# Nanobody variants against the minor tail protein

Target, minor tail protein: MAYQKSYRTVVPLEPGTDRDVALWLVRESFERKAEGDALVLVEFAHRDVDAADLPPKAEKQLGRPLTDFEFVEYTGVGRRAEAV

Starting nanobody, numbered sequentially rather than by an antibody scheme: EVQLVESGGGLVQPGGSLTLSCAASGFTLADYDMAWYRQAPGKKRELVAGISIRLSTYYMDSVKGRFTISRDNAKNSVYLQMNSLRAEDTAVYYCARISIDEVTYYLTFHWGQGTLVTVSS

The two are predicted to dock like this:
Amino acid sequence: MAYQKSYRTVVPLEPGTDRDVALWLVRESFERKAEGDALVLVEFAHRDVDAADLPPKAEKQLGRPLTDFEFVEYTGVGRRAEAV
Amino acid sequence: EVQLVESGGGLVQPGGSLTLSCAASGFTLADYDMAWYRQAPGKKRELVAGISIRLSTYYMDSVKGRFTISRDNAKNSVYLQMNSLRAEDTAVYYCARISIDEVTYYLTFHWGQGTLVTVSS
């Protein structure tokens, strides 16, 4: 019985990527995930993270050196919609 | 096979208008976020406009109020209406399909071949 759920991801961004665009795309993704969970996204935040803090598999999964990217962690909270 | 075919580019004077089209095949357009990117000579490819499956839109600051992205899911097509064109809008314009990997959250793009827009007096 979930009334609240957290969403988290770390996104590899090419250097010089407009951070507002990345925020838009990841927020859209979290909103879709929340909708699939019958929740509404009510919190959304981000921070830079160092490549050194990534899981050991990250470079293999990307297929490129981690030094090619800047990494941003996105977090969000979905909650059940309140009656309006 | 996923394919995106852009059309509608050409030569136009400053202040003029063009409509770009992107015909999609090999997938259901309604299931994907879509975008227009552009690349000028010697510059990196940059996002111009995006439209989500929920029809929300995003525009880069320099095109807000001048460009309008839209989609027609029945025709499996995406459009970019470009008004009040400026010399700095000269570029090859690319249609892109965007997806986010559910495990890694890496953004994955499929690109069209591009259509050239030249804004010159």

All structures and outcomes here are computed predictions, with no experiment behind them.

1. I100R ranks better than the starting design and is carried forward. In CDR3, the old isoleucine and the new arginine both only graze Leu25, Val26 and Ser29 on a target helix, so local contacts do not explain the gain. The benefit may be indirect, since binder Thr104 now rests against target Leu62.

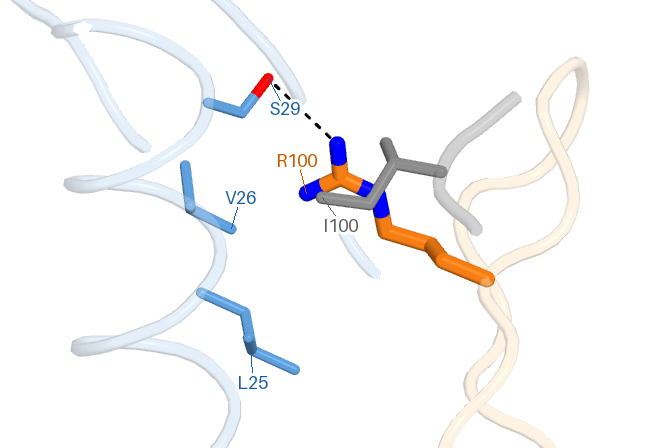
I100R beside target Leu25, Val26 and Ser29, with the old side chain in gray, the new one in orange and target residues in blue. Each close-up shows one of several predicted models, with close polar atoms joined by dashes; a bond that most other predictions lack is treated as absent in the text.

2. S52D is expected to hurt and is set aside. Ser52 in CDR2 lies against target Glu28 and hydrogen-bonds to it, whereas the aspartate mutant cannot be placed reliably on the target. Repulsion between neighboring carboxylates is a likely cause.

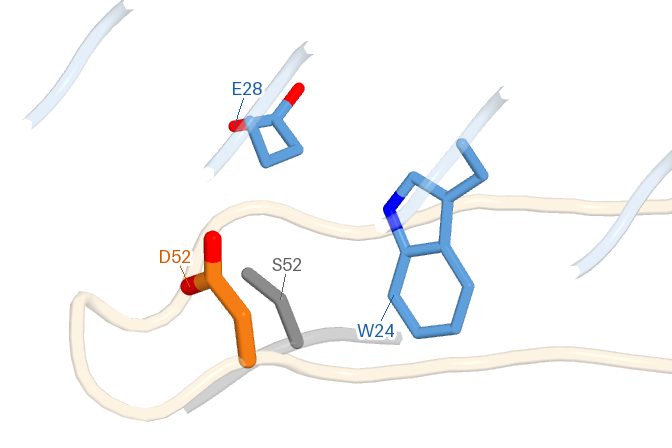
S52D with target Trp24 and Glu28.

3. D33F+I51W+R54F+Y105Q ranks better and becomes the best design so far. In CDR1, Phe33 adds target Trp24 to the Leu25 contact that aspartate makes, while position 51 in CDR2 only brushes Trp24 with either side chain. Binder Arg54 forms a salt bridge with target Glu35 but sits near the like-charged Arg32; phenylalanine removes both attraction and repulsion and lies against Glu28 and Arg32. In CDR3, Tyr105 touches target Thr9 and Val11, whereas Gln105 hydrogen-bonds to Thr9 and runs along Val10 and Val11 of that strand. This mutant alone cannot show which changes matter.

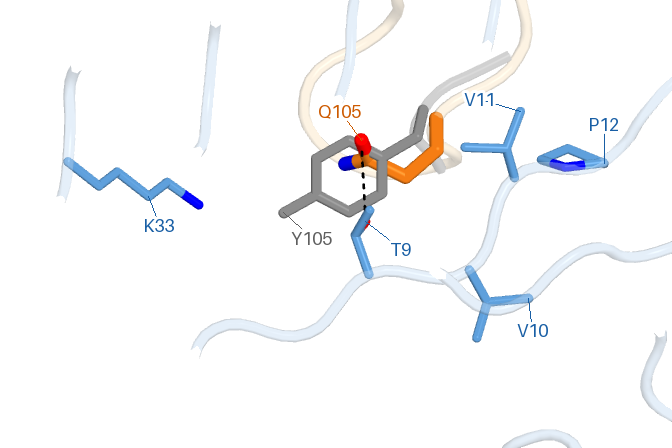
Y105Q with target Thr9, Val10, Val11, Pro12 and Lys33.

4. S52G+Y58H+Y106M+F109R is predicted to destabilize the complex greatly and is dropped. Binder Gly52 gives up the hydrogen bond to target Glu28, and Met106 the one to target Glu14, although methionine still covers Pro12 and Phe69. Binder Arg109 hardly reaches target Val21, which phenylalanine contacts well, while His58 keeps target Trp24 and adds Asp20. New hydrogen bonds elsewhere in CDR2 apparently do not make up for the losses.

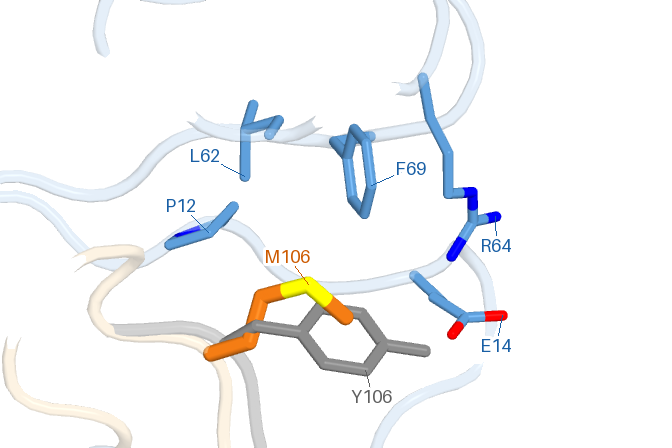
Y106M with target Pro12, Glu14, Leu62, Arg64 and Phe69.

5. Y106W ranks far worse than the best design so far. Tyr106 in CDR3 nestles against target Pro12, Glu14 and Phe69 and hydrogen-bonds to Glu14. With tryptophan, no dependable binding arrangement emerges. The larger ring system probably fits this site poorly, and it lacks tyrosine's hydroxyl.

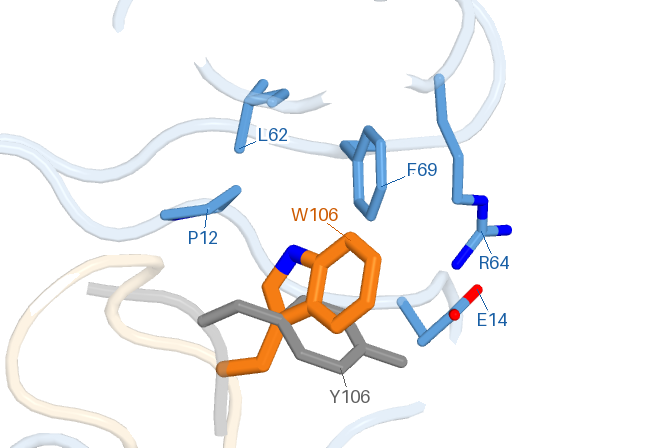
Y106W with target Pro12, Glu14, Leu62, Arg64 and Phe69.

6. R100M leaves the ranking about the same, so arginine stays. Where arginine only skims the target helix, methionine makes nonpolar contact with target Val11 and Leu25. Binder Ile98 also gains target Val21, but binder Leu107 loses Leu25. These gains and losses may cancel, and a positive charge at position 100 seems dispensable in this setting.

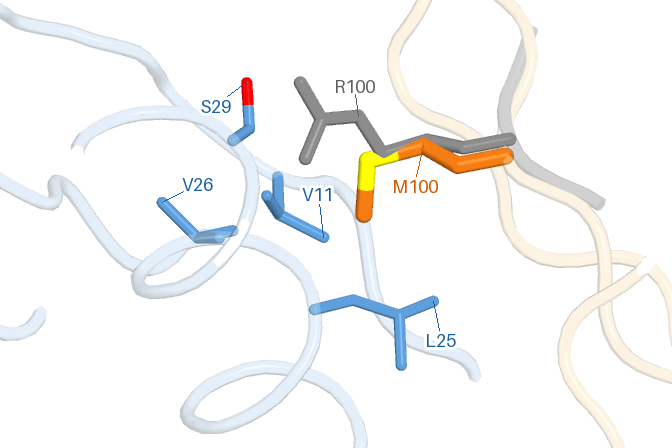
R100M with target Val11, Leu25, Val26 and Ser29.

7. F33D+W51I is expected to help, and this mutant becomes the best design so far. Both changes restore starting residues: Asp33 keeps target Leu25 but lets go of Trp24, and Ile51 remains at the edge of Trp24. Elsewhere, binder Tyr58 gains a hydrogen bond to target Asp20 and binder Arg100 gains one to target Ser29, though Leu107 slips off target Leu25. Removing the bulky rings may let neighboring side chains settle. The comparison also assigns the gain in mutant 3 to R54F+Y105Q as a pair.

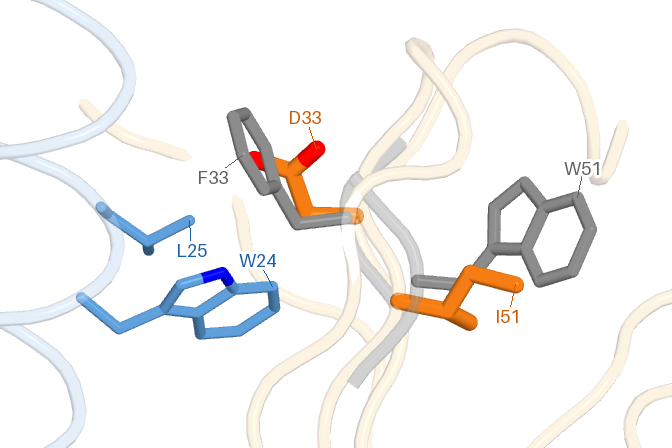
F33D+W51I with target Trp24 and Leu25.

8. With R100T+L107A, the design ranks far worse, and neither change is kept. Beforehand, binder Arg100 hydrogen-bonds to target Ser29 and Leu107 leans on target Ala22; afterward, the nanobody's position is uncertain. Shortening both side chains plausibly loosens CDR3's modelled hold on the helix, but their separate effects are unknown.

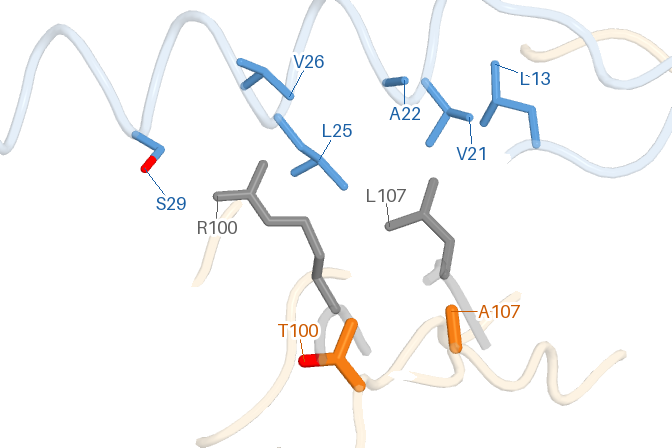
R100T+L107A laid onto the earlier design's pose, with target Leu13, Val21, Ala22, Leu25, Val26 and Ser29.

9. T104S+Y106D is expected to hurt badly and is discarded. In the best design so far, Thr104 sits against target Gln61 and Leu62, and Tyr106 occupies the site beside target Glu14. The mutant yields no trustworthy complex. Serine lacks threonine's methyl group, while aspartate removes the ring and would bring a negative charge near Glu14, probably the more disruptive change.

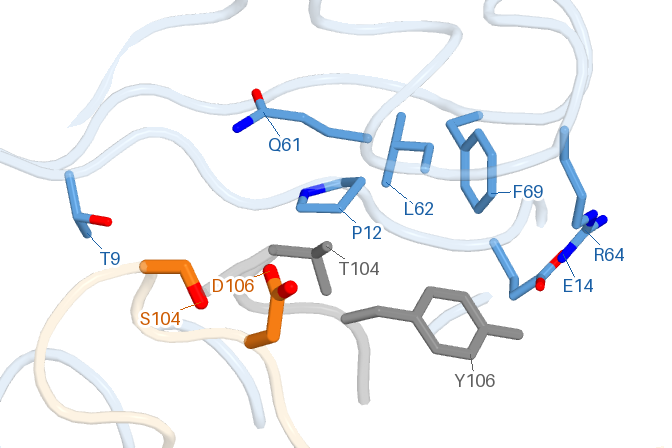
T104S+Y106D with target Thr9, Pro12, Glu14, Gln61, Leu62, Arg64 and Phe69.

10. F54Q+S56R+T104Y+Q105H ranks far worse and is not carried forward. It replaces the binder serine that hydrogen-bonds to target Glu28 and the glutamine that hydrogen-bonds to target Thr9. It also alters the side chains resting on target Arg32 and on Gln61 and Leu62. The new contacts are too uncertain to read, and with CDR2 and CDR3 changed together, no single change can be blamed.

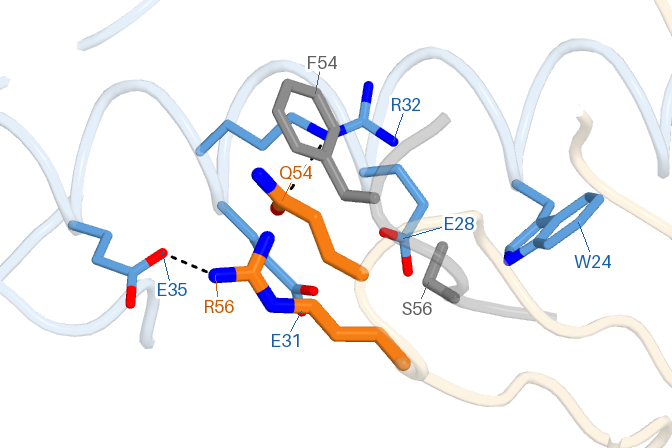
F54Q+S56R with target Trp24, Glu28, Glu31, Arg32 and Glu35.

11. F54W+R100S is predicted to destabilize the complex strongly, so it is left behind. Binder Trp54 keeps target Arg32 but loses the contact that phenylalanine makes with Glu28. Binder Ser100 makes no consistent contact, presumably being too short to reach target Ser29. The losses spread, with Tyr58 no longer hydrogen-bonding to target Asp20 and Gln105 coming off target Val10.

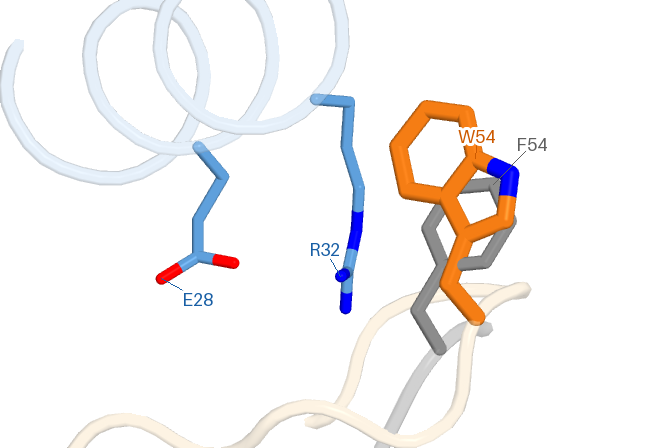
F54W with target Glu28 and Arg32.

12. S52N+I98Y ranks much worse than the best design so far. There, binder Ser52 hydrogen-bonds to target Glu28, and Ile98 in CDR3 lightly touches target Val21, Trp24 and Leu25. The mutant has no convincing placement. Both replacements are larger, so crowding against the helix is a reasonable guess: a light contact need not mean there is room for a ring.

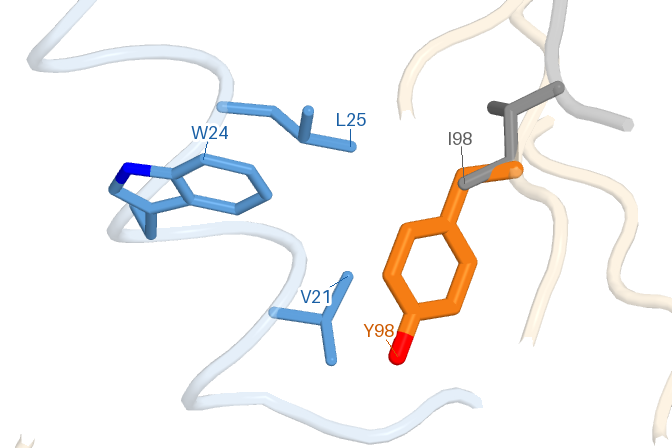
I98Y with target Val21, Trp24 and Leu25.

13. F54G+V103T+Q105N+Y106L is expected to hurt and is not kept. Binder Gly54 loses most of the contact with target Glu28 and Arg32, and Leu106 holds target Pro12 and Phe69 but not Glu14. The other changes look milder: Thr103 meets target Gln61 as valine does, and Asn105 retains the hydrogen bond to target Thr9 while adding one to the Val10 backbone. Binder Arg100 also loses its bond to target Ser29.

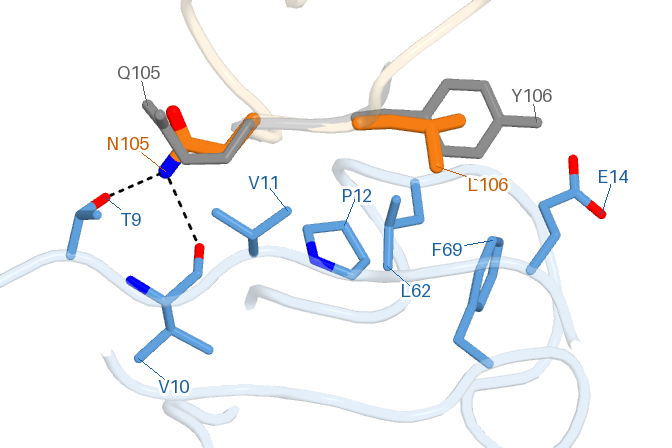
Q105N+Y106L with target Thr9, Val10, Val11, Pro12, Glu14, Leu62 and Phe69.

14. For S52Y+F54L+R100K+Y106F, the prediction is a greatly destabilized complex, and the mutant is dropped. The nanobody shifts on the target. Its Tyr52 hydrogen-bonds to the backbone of target Trp24 instead of to Glu28, and its Leu54 scarcely reaches target Arg32. Binder Lys100 bonds to target Thr9 in place of Ser29 and approaches the like-charged Lys33. Binder Phe106 keeps target Pro12 but trades Glu14 and Phe69 for nonpolar neighbors including Val10, Ala58 and Leu62. The new contacts seem a poor exchange, especially as binder Leu47 and Tyr58 lose their hydrogen bonds to target Asp18 and Asp20.

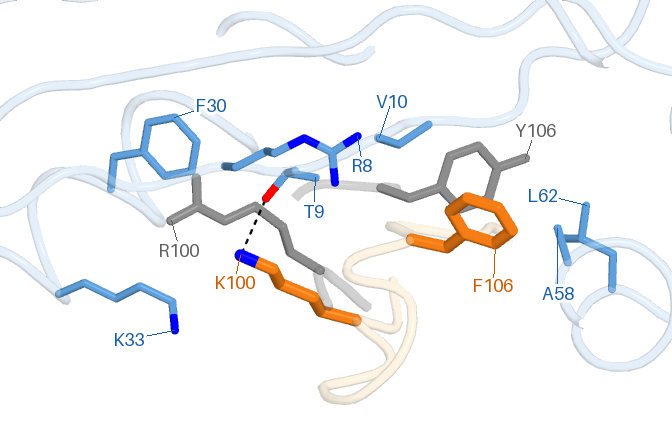
R100K+Y106F, with the old binder laid onto the new pose, beside target Arg8, Thr9, Val10, Phe30, Lys33, Ala58 and Leu62.

15. F54Y+Q105G ranks worse, leaving the best design so far in place. Binder Tyr54 covers target Glu28 and Arg32 as phenylalanine does. Gly105, however, loses the hydrogen bond to target Thr9 and the close fit along Val10 and Val11, and Arg100 no longer bonds to target Ser29. The contacts point toward the missing glutamine, although that change is not tested alone.

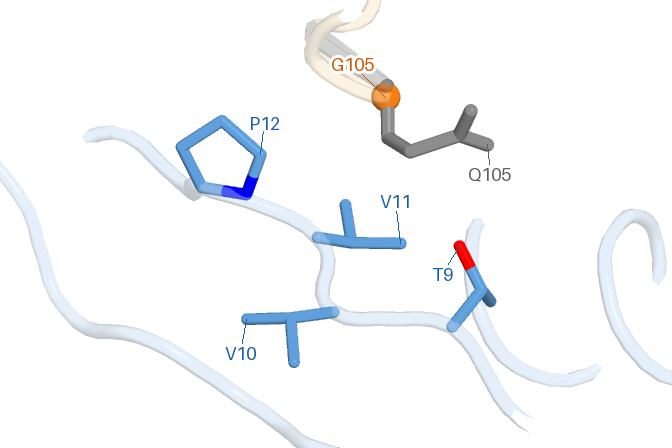
Q105G with target Thr9, Val10, Val11 and Pro12.

16. G50A+S52R+R100H+F109N is expected to hurt severely and is set aside. Binder Gly50 lies just beside target Trp24 and Ser52 bonds to target Glu28, so larger residues may crowd the helix even though arginine complements Glu28 in charge. The other changes remove the side chains that meet target Ser29 and Val21. No reliable structure is available to tell these explanations apart.

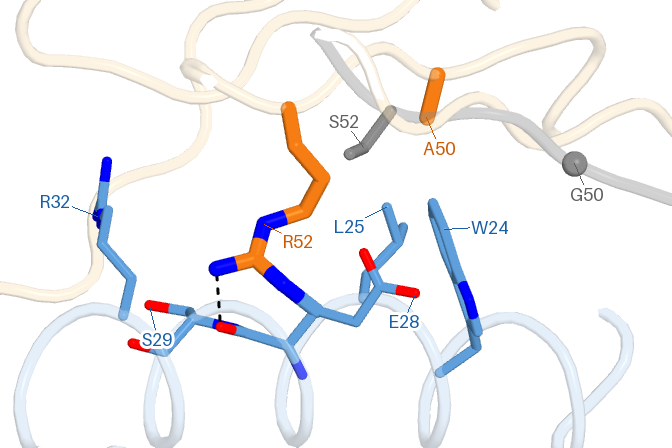
G50A+S52R with target Trp24, Leu25, Glu28, Ser29 and Arg32.

17. Y106R is predicted to destabilize the complex, so tyrosine stays. Arginine preserves contact with target Pro12 and Phe69, adds Leu62, and replaces the hydrogen bond to Glu14 with a salt bridge. It also comes close to target Arg64, where repulsion may offset that attraction. Elsewhere, binder Arg100 loses its bond to target Ser29, and Gln105 parts from target Val10.

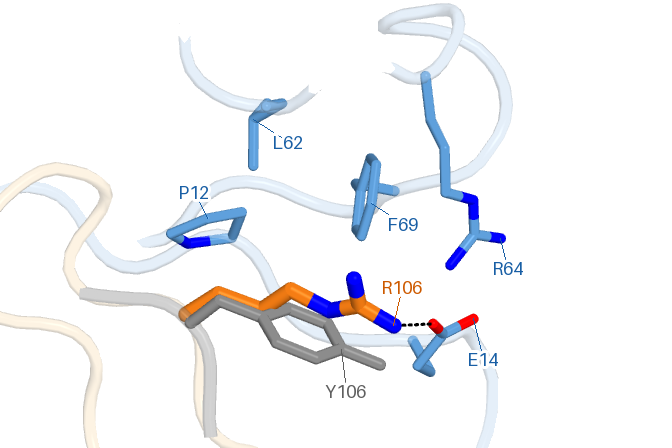
Y106R with target Pro12, Glu14, Leu62, Arg64 and Phe69.

18. F54G+Y106L ranks worse and is not adopted. Without its ring, binder position 54 leaves target Arg32 and only grazes Glu28, and nearby Ser56 loses its hydrogen bond to that glutamate. Binder Leu106 again touches target Pro12 and Phe69 but cannot bond to Glu14. These changes, shared with mutant 13, are thus enough to lower the ranking without V103T+Q105N.

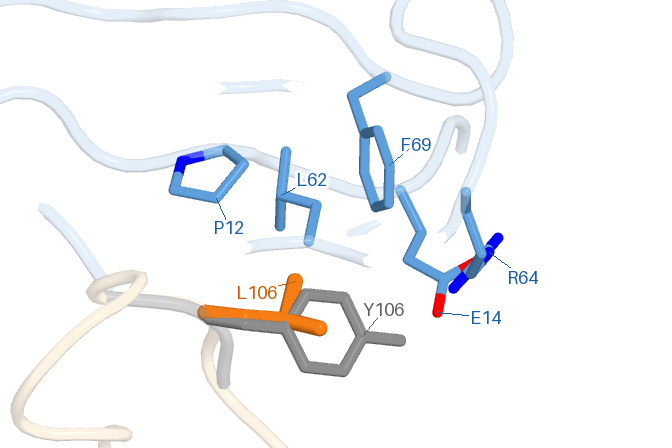
Y106L with target Pro12, Glu14, Leu62, Arg64 and Phe69.

19. R100Y+Y106L is expected to hurt a great deal and is discarded. Binder Tyr100 gives up the hydrogen bond to target Ser29 for a faint touch on Thr9, and Leu106 lacks the bond to target Glu14. Binder Thr104 and Gln105 also lose target Gln61 and Val10, respectively. Because mutant 18 shares Y106L and suffers less, R100Y appears more costly than F54G in this setting.

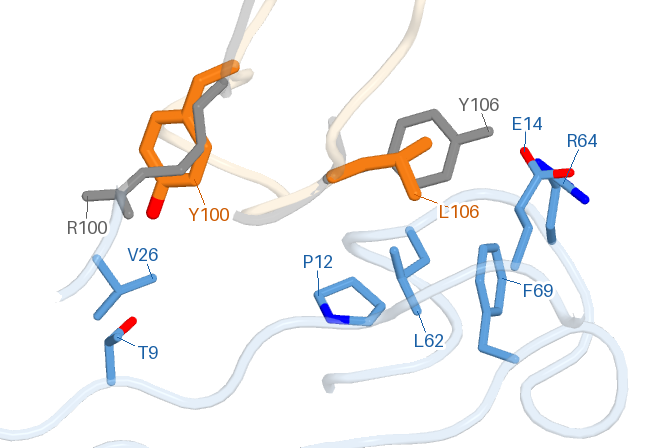
R100Y+Y106L with target Thr9, Pro12, Glu14, Val26, Leu62, Arg64 and Phe69.

The best design overall is mutant 7, which differs from the start by R54F+I100R+Y105Q. It ranks far better than the starting nanobody, and its interface is predicted with confidence.

Final sequence: EVQLVESGGGLVQPGGSLTLSCAASGFTLADYDMAWYRQAPGKKRELVAGISIFLSTYYMDSVKGRFTISRDNAKNSVYLQMNSLRAEDTAVYYCARISRDEVTQYLTFHWGQGTLVTVSS

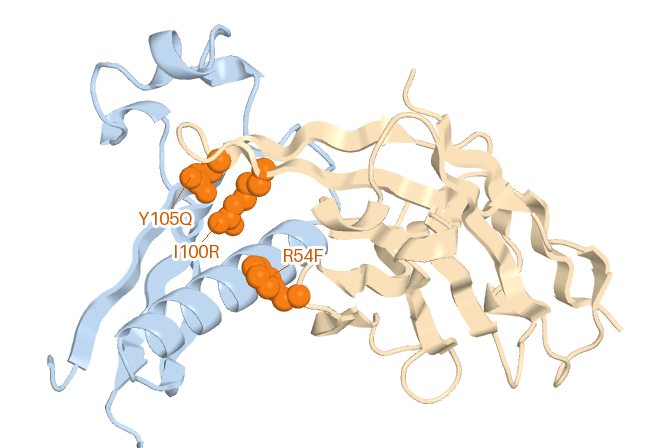
The whole final complex, with the target in pale blue, the binder in pale orange and the side chains that differ from the start as orange spheres.

Along the target helix from Asp20 to Arg32, the predictions favor small hydrogen-bond donors flanked by aromatic rings. Binder Ser52 and Ser56 bond to target Glu28, the uncharged Phe54 lies over target Glu28 and Arg32, and Tyr58 meets target Asp20 and Trp24. The binder's nonpolar Leu47, Leu107 and Phe109 cover target Val21 and Ala22. At binder position 100, a long, flexible side chain is preferred: arginine can reach target Ser29, and methionine ranks similarly where it is tried.

Beyond that helix, the predictions favor tyrosine at binder position 106, with a ring for target Pro12 and Phe69 and a hydroxyl for Glu14. Binder Gln105 supplies an amide for target Thr9, though its benefit is seen only together with Phe54. The compact Val103 and Thr104 rest on the target patch at Gln61 and Leu62.

The clearest things to avoid, judging by single changes, are aspartate at binder position 52 and tryptophan or arginine at 106. Combined changes also argue against larger residues at 52, bulky rings at 33 and 51 together, glycine at 54 or 105, and short or aromatic side chains at 100.